The target was a small ubiquitin-related modifier (SUMO) from Onchocercidae: MADQSQASCKTTGNNNTATGPAPASSSEYIKLRVVGQDSNEVHFRVKFGTSMGKLKKSYADRMGVDVGSLRFLFDGRRINDEDTPKTLEIEEDDIIEVSEFHVDSKAQLFL

The binder was a nanobody, numbered here sequentially along its chain, and it started as: QVQLVESGGGLVQPGGSLRLSCAASGSSLADFTVGWYRQAPGEQRESVASMSADGSTEYADSVKGRFTISRDNAKNTVALQMNSLKPEDTAVYYCHAYRITRKSYEHYWGQGTQVTVSS

Co-folded model of the target and the binder:
């Protein structure tokens, strides 16, 4: 049977006077979904401090392509090698879009 | 739910032209990135042309200058004009549409239309 309409109501906000929660443990991993233009999807488990450059390289190696030929986006923004899930404010199951880099010159790195 | 249906494929001589069309139903494609992929027997599917929601286009190097992607949001269609066709363009061509948010990935494929370039 089909269900009634369902409104997605997601509210995240913790803005009270409570001091920070327990510190991150060594097993504090989040899952990221890296999605290609052809509908392929690869999942990664990373720590909040992991360099995104490592993720990019790992993905490229898995796909058998040069990492420089790929563009990685999060929330519409290009991911730099120095970024981390923490600085990007990435959450569990967030999506990273990956596509082929169509222009390969230094003059066009600012696209 | 979006359904995509391609048309316009066929047999054409080298140097000829074809225009592929993809009609969408079920929802508007205005917010989607749309594109055309192709797959020849025994090969992996490859991107041919794409157009983002803002109208930006990208093309595979092998088709630049010969193929043009366009879309008509009012008719909810996507087209691929293919000129100066070569035997290596022979493949099944698929219409594709996708939309990505932080938590959601929607994608839809058409059934494909055969393009054969042969004398």
């Amino acid at each position: 049977m089909a269900d009634q309409s369902q409104a997605s109501c997601k509210t995240t906000g913790n803005n009270n006077t409570a001091t920070g929660p327990a510190p991150a443990s060594s097993s504090e991993y989040i899952k990221l979904r890296v999605v290609g233009q052809d509908s392929n999807e690869v999942h990664f488990r990373v720590k909040f401090g992991t360099s995104m450059g490592k993720l990019k390289k790992s993905y490229a190696d898995r796909m058998g392509v040069d990492v420089g030929s790929l563009r990685f986006l999060f929330d519409g923004r290009r991911i730099n090698d120095e970024d981390t899930p923490k600085t990007l404010e990435i959450e569990e199951d967030d999506i990273i879009e990956v596509s082929e880099f169509h222009v390969d010159s230094k003059a066009q790195l600012f696209l | 739910q979006v359904q995509l249906v391609e048309s316009g494929g066929g047999l054409v001589q080298p140097g000829g032209s074809l225009r592929l069309s993809c009609a969408a139903s079920g929802s508007s494609l205005a917010d989607f990135t749309v594109g055309w992929y192709r797959q020849a027997p025994g090969e992996q599917r490859e991107s041919v042309a794409s157009m983002s929601a803002d109208g930006s286009t990208e093309y595979a190097d092998s088709v630049k200058g010969r193929f043009t992607i366009s879309r008509d949001n009012a008719k909810n269609t996507v087209a691929l004009q293919m000129n100066s066709l070569k035997p290596e363009d022979t493949a099944v061509y698929y219409c594709h549409a996708y939309r990505i948010t932080r938590k959601s990935y929607e994608h839809y494929w058409g059934q494909g239309t055969q393009v054969t370039v042969s004398s």

The site on the target combined strand residues, including Val35, Arg71, Ile95 and Glu97, with loops carrying Gln37, Phe74, Phe101 and the acidic Glu91, Asp94 and Glu100. All structures and outcomes came from computation, not from experiment. The starting nanobody, which had no reliable modelled pose, was the first baseline, and each trial was compared with the best design up to that point.

## Trial 1: I100M+H107F

Both replacements lay in CDR3, where the uncertain pose left the old contacts unknown. With I100M+H107F, the predicted hold on the target tightened greatly, and this became the baseline. Met100 packed against the target's Val35 and Glu97, and Phe107 against its Val35, Gln37, Asp38 and Ser39. Covering Val35 with nonpolar side chains plausibly anchored the loop, though neither replacement was tested alone.

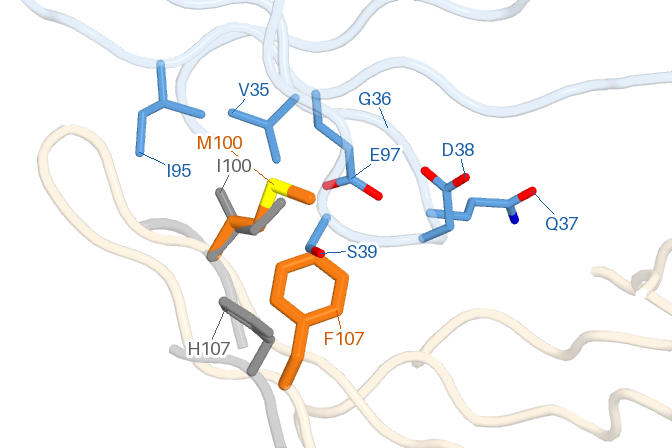
H107F and I100M near the target's Val35, Gln37 and Glu97, with old side chains gray, new ones orange and target residues blue. In every panel, a dashed line is a polar contact in that particular model; some don't hold up in repeat predictions, and the text doesn't count them.

## Trial 2: K103H+S104M+F107Y

In CDR3, Lys103 formed salt bridges with the target's Glu91 and Asp94, Ser104 grazed its Ile95, and Phe107 covered its Val35. Under these replacements, the modelled interface became weaker. The pose shifted, His103 lost the salt bridges, and Met104 gained nothing. Tyr107 hydrogen-bonded to the backbone of the target's Gly36 but left Val35. Losing either the charge pairing or the nonpolar cover could have been responsible.

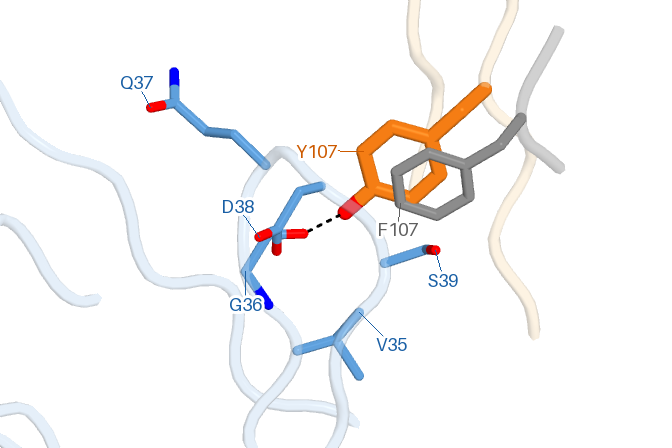
F107Y beside the target's Val35 through Ser39.

## Trial 3: S50L+S104L+F107Y

Ser50 in CDR2 brushed the target's Gln37, while Ser104 and Phe107 sat by its Ile95 and Val35 as before. This binder was predicted to grip worse. Leu50 reached the target's Phe101, and Leu104 added no packing. Tyr107 again traded Val35 for hydrogen bonding to the target's backbone, hinting that a plain nonpolar ring suited this spot better.

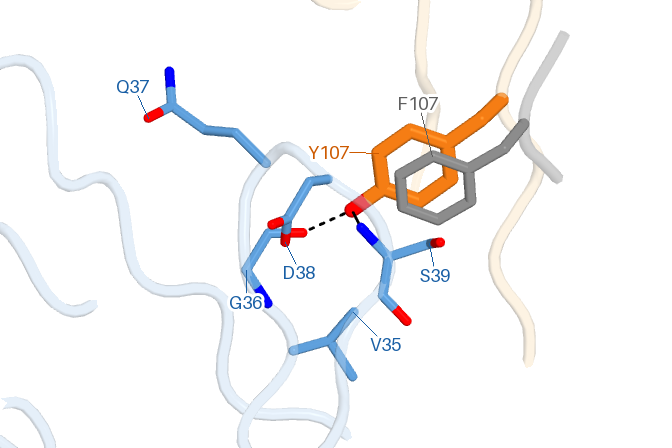
F107Y with the target's Val35, Gly36 and Ser39.

## Trial 4: S56F+K103N+S104E

Ser56 in CDR2 lightly touched the target's Arg71, Lys103 paired with its Glu91 and Asp94, and Ser104 skimmed its Ile95. The computed hold loosened. Phe56 found no steady partner, and Asn103 kept only a backbone hydrogen bond to the target's Arg33. Removing a positive charge beside an acidic loop was a likely cost, although the three effects could not be separated.

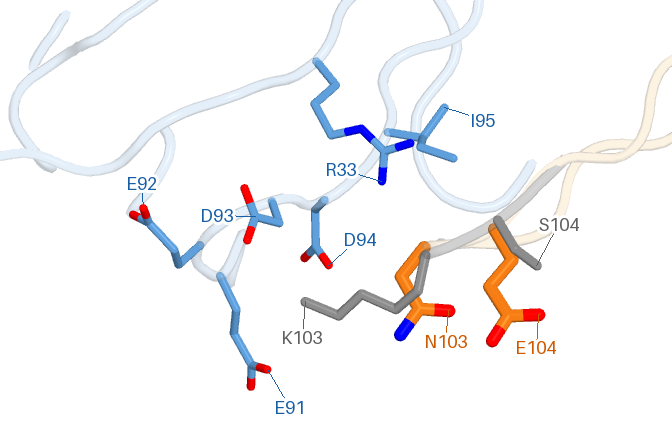
K103N and S104E near the target's Glu91, Asp94 and Ile95.

## Trial 5: Y98N

Tyr98 in CDR3 packed against the target's Gln37 and Glu97 and hydrogen-bonded to the latter. Under Y98N, the predicted interface weakened. Asn98 hardly reached Glu97, and the binder's His96, Arg102 and Phe107 also lost contacts. In this baseline, the tyrosine and its hydrogen bond may have steadied the surrounding residues.

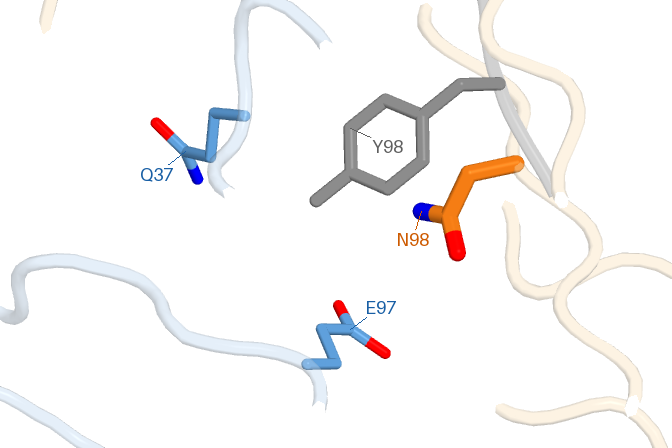
Y98N beside the target's Gln37 and Glu97.

## Trial 6: S50K

Ser50 had only a glancing contact with the target's Gln37. With S50K, the binder was expected to grip about the same, so the baseline stayed. Lys50 packed against the target's Gln37 and Phe101 and hydrogen-bonded to its Ser99. The cost of confining a flexible, charged side chain may have cancelled those gains.

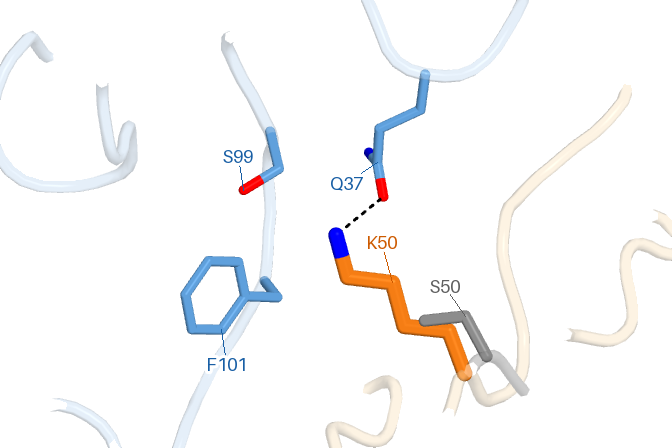
S50K among the target's Gln37, Ser99 and Phe101.

## Trial 7: S56P+R102G+S104P

Ser56 and Ser104 made faint contacts with the target's Arg71 and Ile95. Arg102 in CDR3 did much more, packing against the target's Phe74 and Asp75, forming a salt bridge with its Asp94, and hydrogen-bonding to the backbones of its Glu89 and Ile95. The predicted hold loosened drastically, and no dependable pose remained. Glycine removed the arginine's side chain, while the prolines restricted the backbone, and either could have upset the fit.

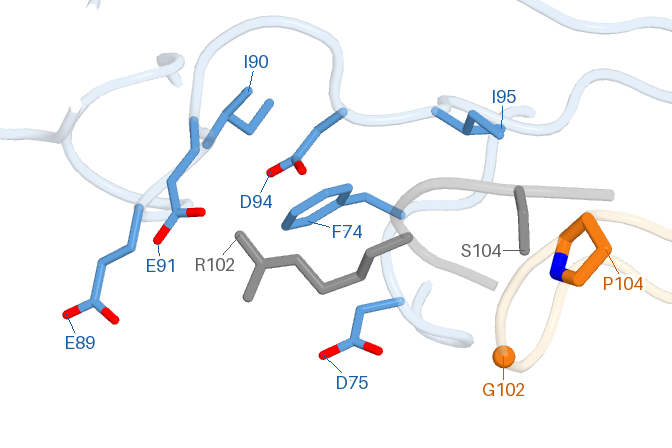
R102G and S104P, overlaid on the earlier design's pose, near the target's Phe74, Asp94 and Ile95.

## Trial 8: S56D+E58R+M100I

In CDR2, Ser56 grazed the target's Arg71 and Glu58 rested on its Phe101. Met100 lay against the target's Val35 and Glu97. Under these replacements, the modelled interface became far stronger, and all three were carried forward.

Asp56 formed a salt bridge with the target's Arg71, and Arg58 with its Glu100. Both packed against Phe101, as did the binder's Thr33 and Ser52. The restored Ile100 kept methionine's partners, while Tyr98 lost its hydrogen bond to the target's Glu97. Matching CDR2 to the opposite charges flanking Phe101 seemed the likeliest source of the gain.

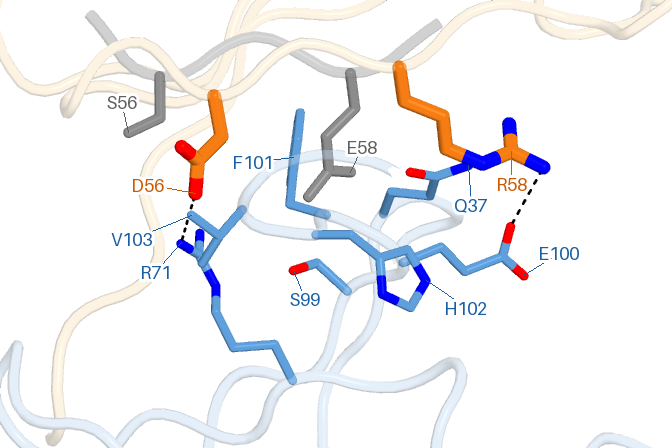
E58R and S56D facing the target's Arg71, Glu100 and Phe101.

## Trial 9: D54L+T57A

These CDR2 residues made only light contact, Asp54 with the target's Arg71 and Thr57 with its Phe101. With D54L+T57A, the binder was predicted to grip far worse. Neither new residue touched the target steadily, the pose moved, and the binder's Thr33, Ser50 and Ser52 left Phe101. The old residues may have shaped the loop, or Asp54 may have attracted Arg71 from a distance.

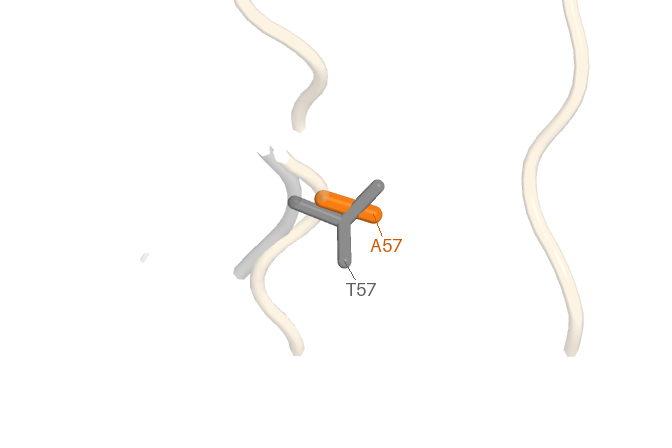
T57A, with the old binder overlaid on the new pose and no target residue near enough to draw.

## Trial 10: S52E+K103N+S104L

Ser52 in CDR2 sat against the target's Phe101, Lys103 paired with its Glu91 and Asp94, and Ser104 brushed its Ile95. The computed hold loosened sharply. Glu52 gained a salt bridge with the target's Arg71, but the pose shifted, Asn103 lost the acidic partners, and Leu104 added nothing. A new charge pair apparently could not make up for disturbing both loops.

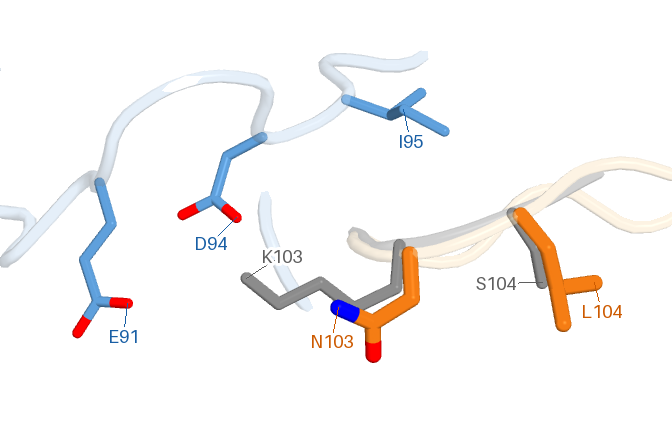
K103N and S104L near the target's Glu91, Asp94 and Ile95.

## Trial 11: S52I

This time Ser52, packed against the target's Phe101, was replaced alone. Under S52I, the predicted interface became much weaker. Ile52 left Phe101 and only skimmed the target's Arg71. The binder's Arg58 lost its salt bridge with the target's Glu100 and ended up near the like-charged Arg71. Position 52 probably had room only for a small side chain.

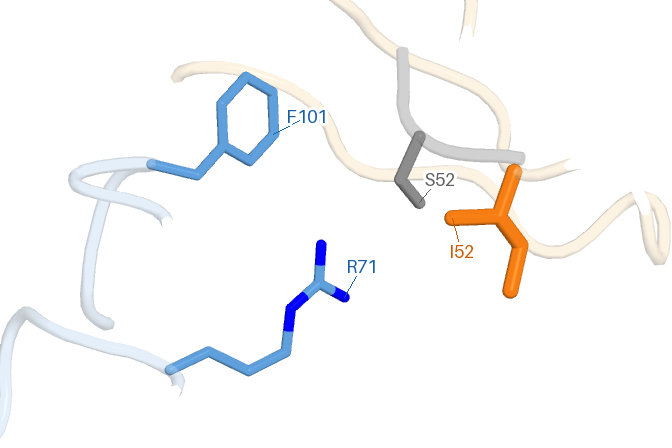
S52I with the target's Arg71 and Phe101.

## Trial 12: Y98G

In this baseline, Tyr98 packed only against the target's Gln37. With Y98G, the modelled grip was about the same, and tyrosine was kept. Gly98 scarcely touched Gln37, but the binder's Thr33 and His96 took over there. Unlike in trial 5, there was no hydrogen bond to the target's Glu97 to lose, which may explain the tolerance. The binder's Thr33, Ser50 and Ser52 also left the target's Phe101, suggesting that those contacts were not themselves essential.

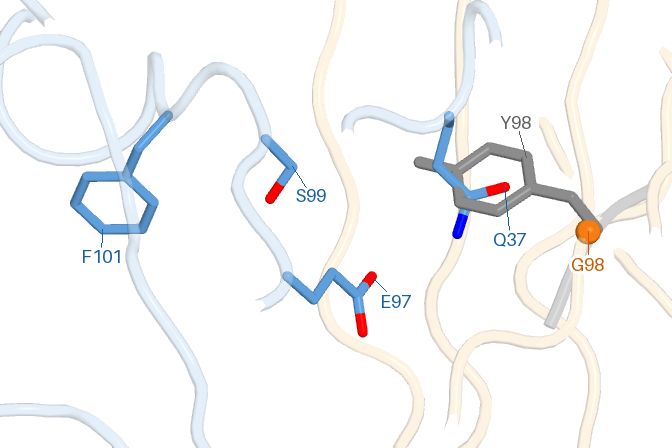
Y98G near the target's Gln37, Glu97 and Phe101.

## Trial 13: S104D

Ser104 lay at the fringe of the interface, just touching the target's Ile95. With S104D, the predicted hold was essentially unchanged, and the baseline stood. Asp104 made the same faint contact, so this side chain probably contributed little directly.

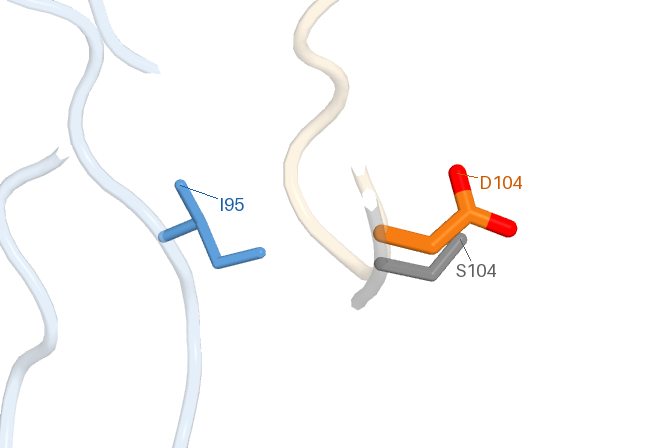
S104D beside the target's Ile95.

## Trial 14: T101H+S104V

Thr101 and Ser104 in CDR3 both grazed the target's Ile95. Under T101H+S104V, the computed interface became far weaker, with no trustworthy pose. Such light contacts did not explain the loss. A bulky histidine or a branched valine may have distorted the loop around the binder's Arg102.

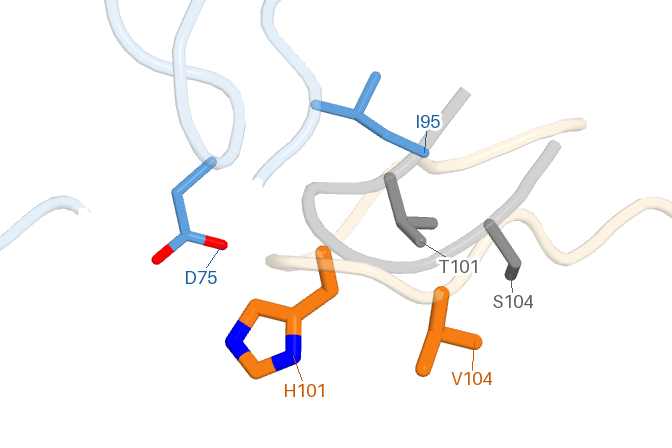
T101H and S104V near the target's Asp75 and Ile95.

## Trial 15: R58E

Arg58 packed against the target's Glu100 and Phe101 and formed a salt bridge with Glu100. With R58E, the binder was predicted to grip far worse. The pose shifted, and Glu58 paired with the target's Arg71 while the binder's Asp56 lost that partner. This single reversal showed that Arg58 mattered in the design from trial 8, probably because opposite charges at 56 and 58 gave each residue its own partner.

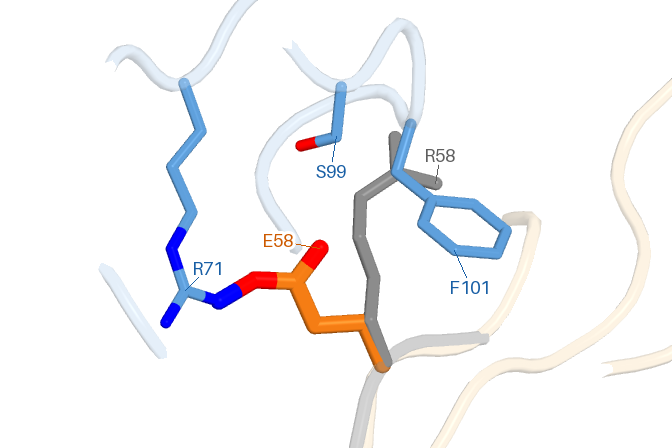
R58E near the target's Arg71, Ser99 and Phe101, with the old binder overlaid on the new pose.

## Trial 16: R102M

Arg102 packed against the target's Phe74, paired with its Asp94, and hydrogen-bonded to the backbones of its Glu89 and Ile95. With R102M, the modelled hold loosened. Met102 kept the Phe74 packing and the backbone bond to Ile95, but lost the links to Asp94 and Glu89. The binder's Arg58 also lost its salt bridge. Methionine seemed able to replace arginine's nonpolar stem but not its charged tip.

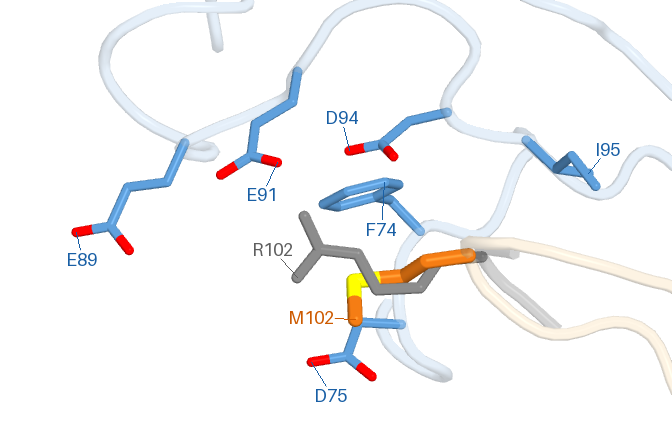
R102M among the target's Phe74, Glu89, Asp94 and Ile95.

## Trial 17: D54T+I100V

Asp54 brushed the target's Arg71, and Ile100 packed against its Val35 and Glu97. Under D54T+I100V, the predicted interface weakened greatly. The pose moved, Thr54 had no steady contact, and the shorter Val100 exchanged Val35 for the target's Ile95. Either replacement could have been the cause, though the resemblance to trial 9 suggested a role for Asp54.

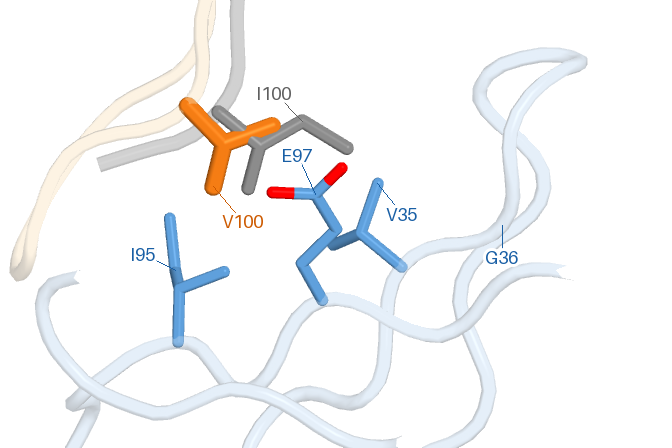
I100V near the target's Val35, Ile95 and Glu97.

## Trial 18: Y105A

Tyr105 in CDR3 packed against the target's Val35, Glu41 and Ile95 and hydrogen-bonded to Glu41. With Y105A, the binder was predicted to grip better, and this became the baseline. Ala105 only just touched Val35 and Ile95, so the contacts did not account for the improvement. Perhaps the large ring had strained the loop's fit.

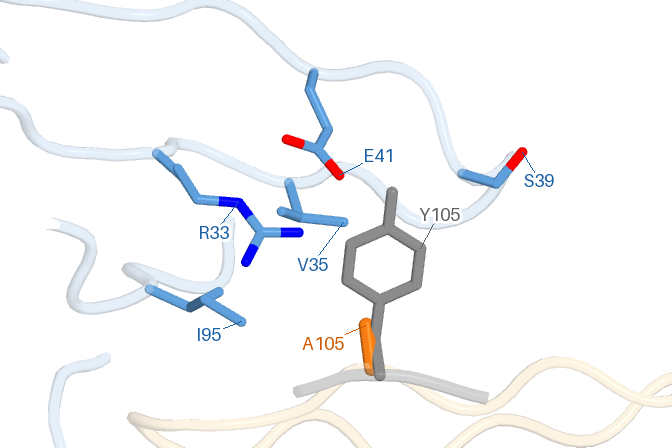
Y105A beside the target's Val35, Glu41 and Ile95.

## Trial 19: D31S+Y98G+E106S

Asp31 in CDR1 and Glu106 in CDR3 had no steady target contact, while Tyr98 rested on the target's Gln37. The computed hold stayed about the same, and the replacements were not kept. Neither serine engaged the target. As Gly98 drew back from Gln37, the binder's Thr33, His96 and Ile100 made contact with it, apparently compensating.

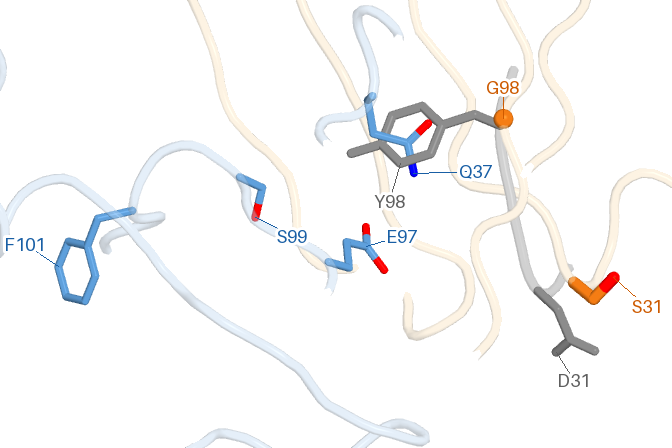
Y98G and D31S, shown with the target's Gln37, Glu97 and Phe101.

## The resulting design

The best design came from trial 18 and differed from the start by S56D+E58R+Y105A+H107F. It had a confidently modelled interface and was predicted to bind far better than the starting nanobody: QVQLVESGGGLVQPGGSLRLSCAASGSSLADFTVGWYRQAPGEQRESVASMSADGDTRYADSVKGRFTISRDNAKNTVALQMNSLKPEDTAVYYCHAYRITRKSAEFYWGQGTQVTVSS

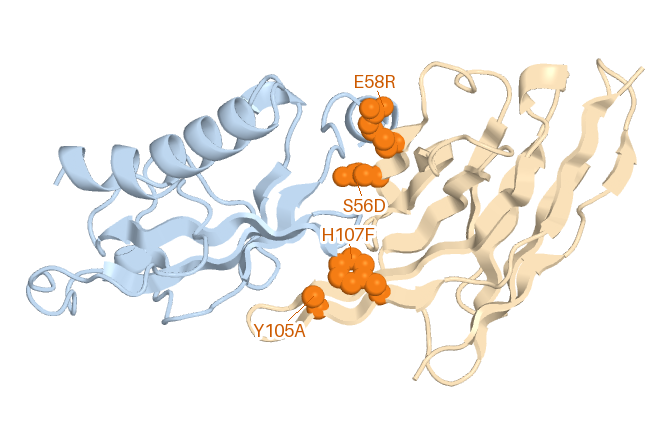
The final complex, with the target pale blue, the binder pale orange and the side chains that differed from the start as orange spheres.

## What this target wants from a binder

In CDR2, the predictions favored Asp56 facing the target's Arg71 and Arg58 facing its Glu100, both resting on its Phe101. They also favored a small residue at binder position 52 and, less certainly, keeping Asp54.

In CDR3, they favored nonpolar Ile100 and Phe107 over the target's Val35, and positive Arg102 and Lys103 against its acidic loop around Glu91 and Asp94. Arg102 was supported by a single replacement, the other three only by combined ones. Alanine was preferred to tyrosine at binder position 105, while glycine at 98 and aspartate at 104 were tolerated once the CDR2 charges were in place.

The changes to avoid, on these predictions, were an acid at binder position 58, bulk at 52, and loss of the positive charges in CDR3. Tyrosine at 107 and bulk or proline around Arg102 also appeared only in designs predicted to be weaker. Extra contacts alone were a poor guide, and the models favored matched charges and side chains that fitted the available space.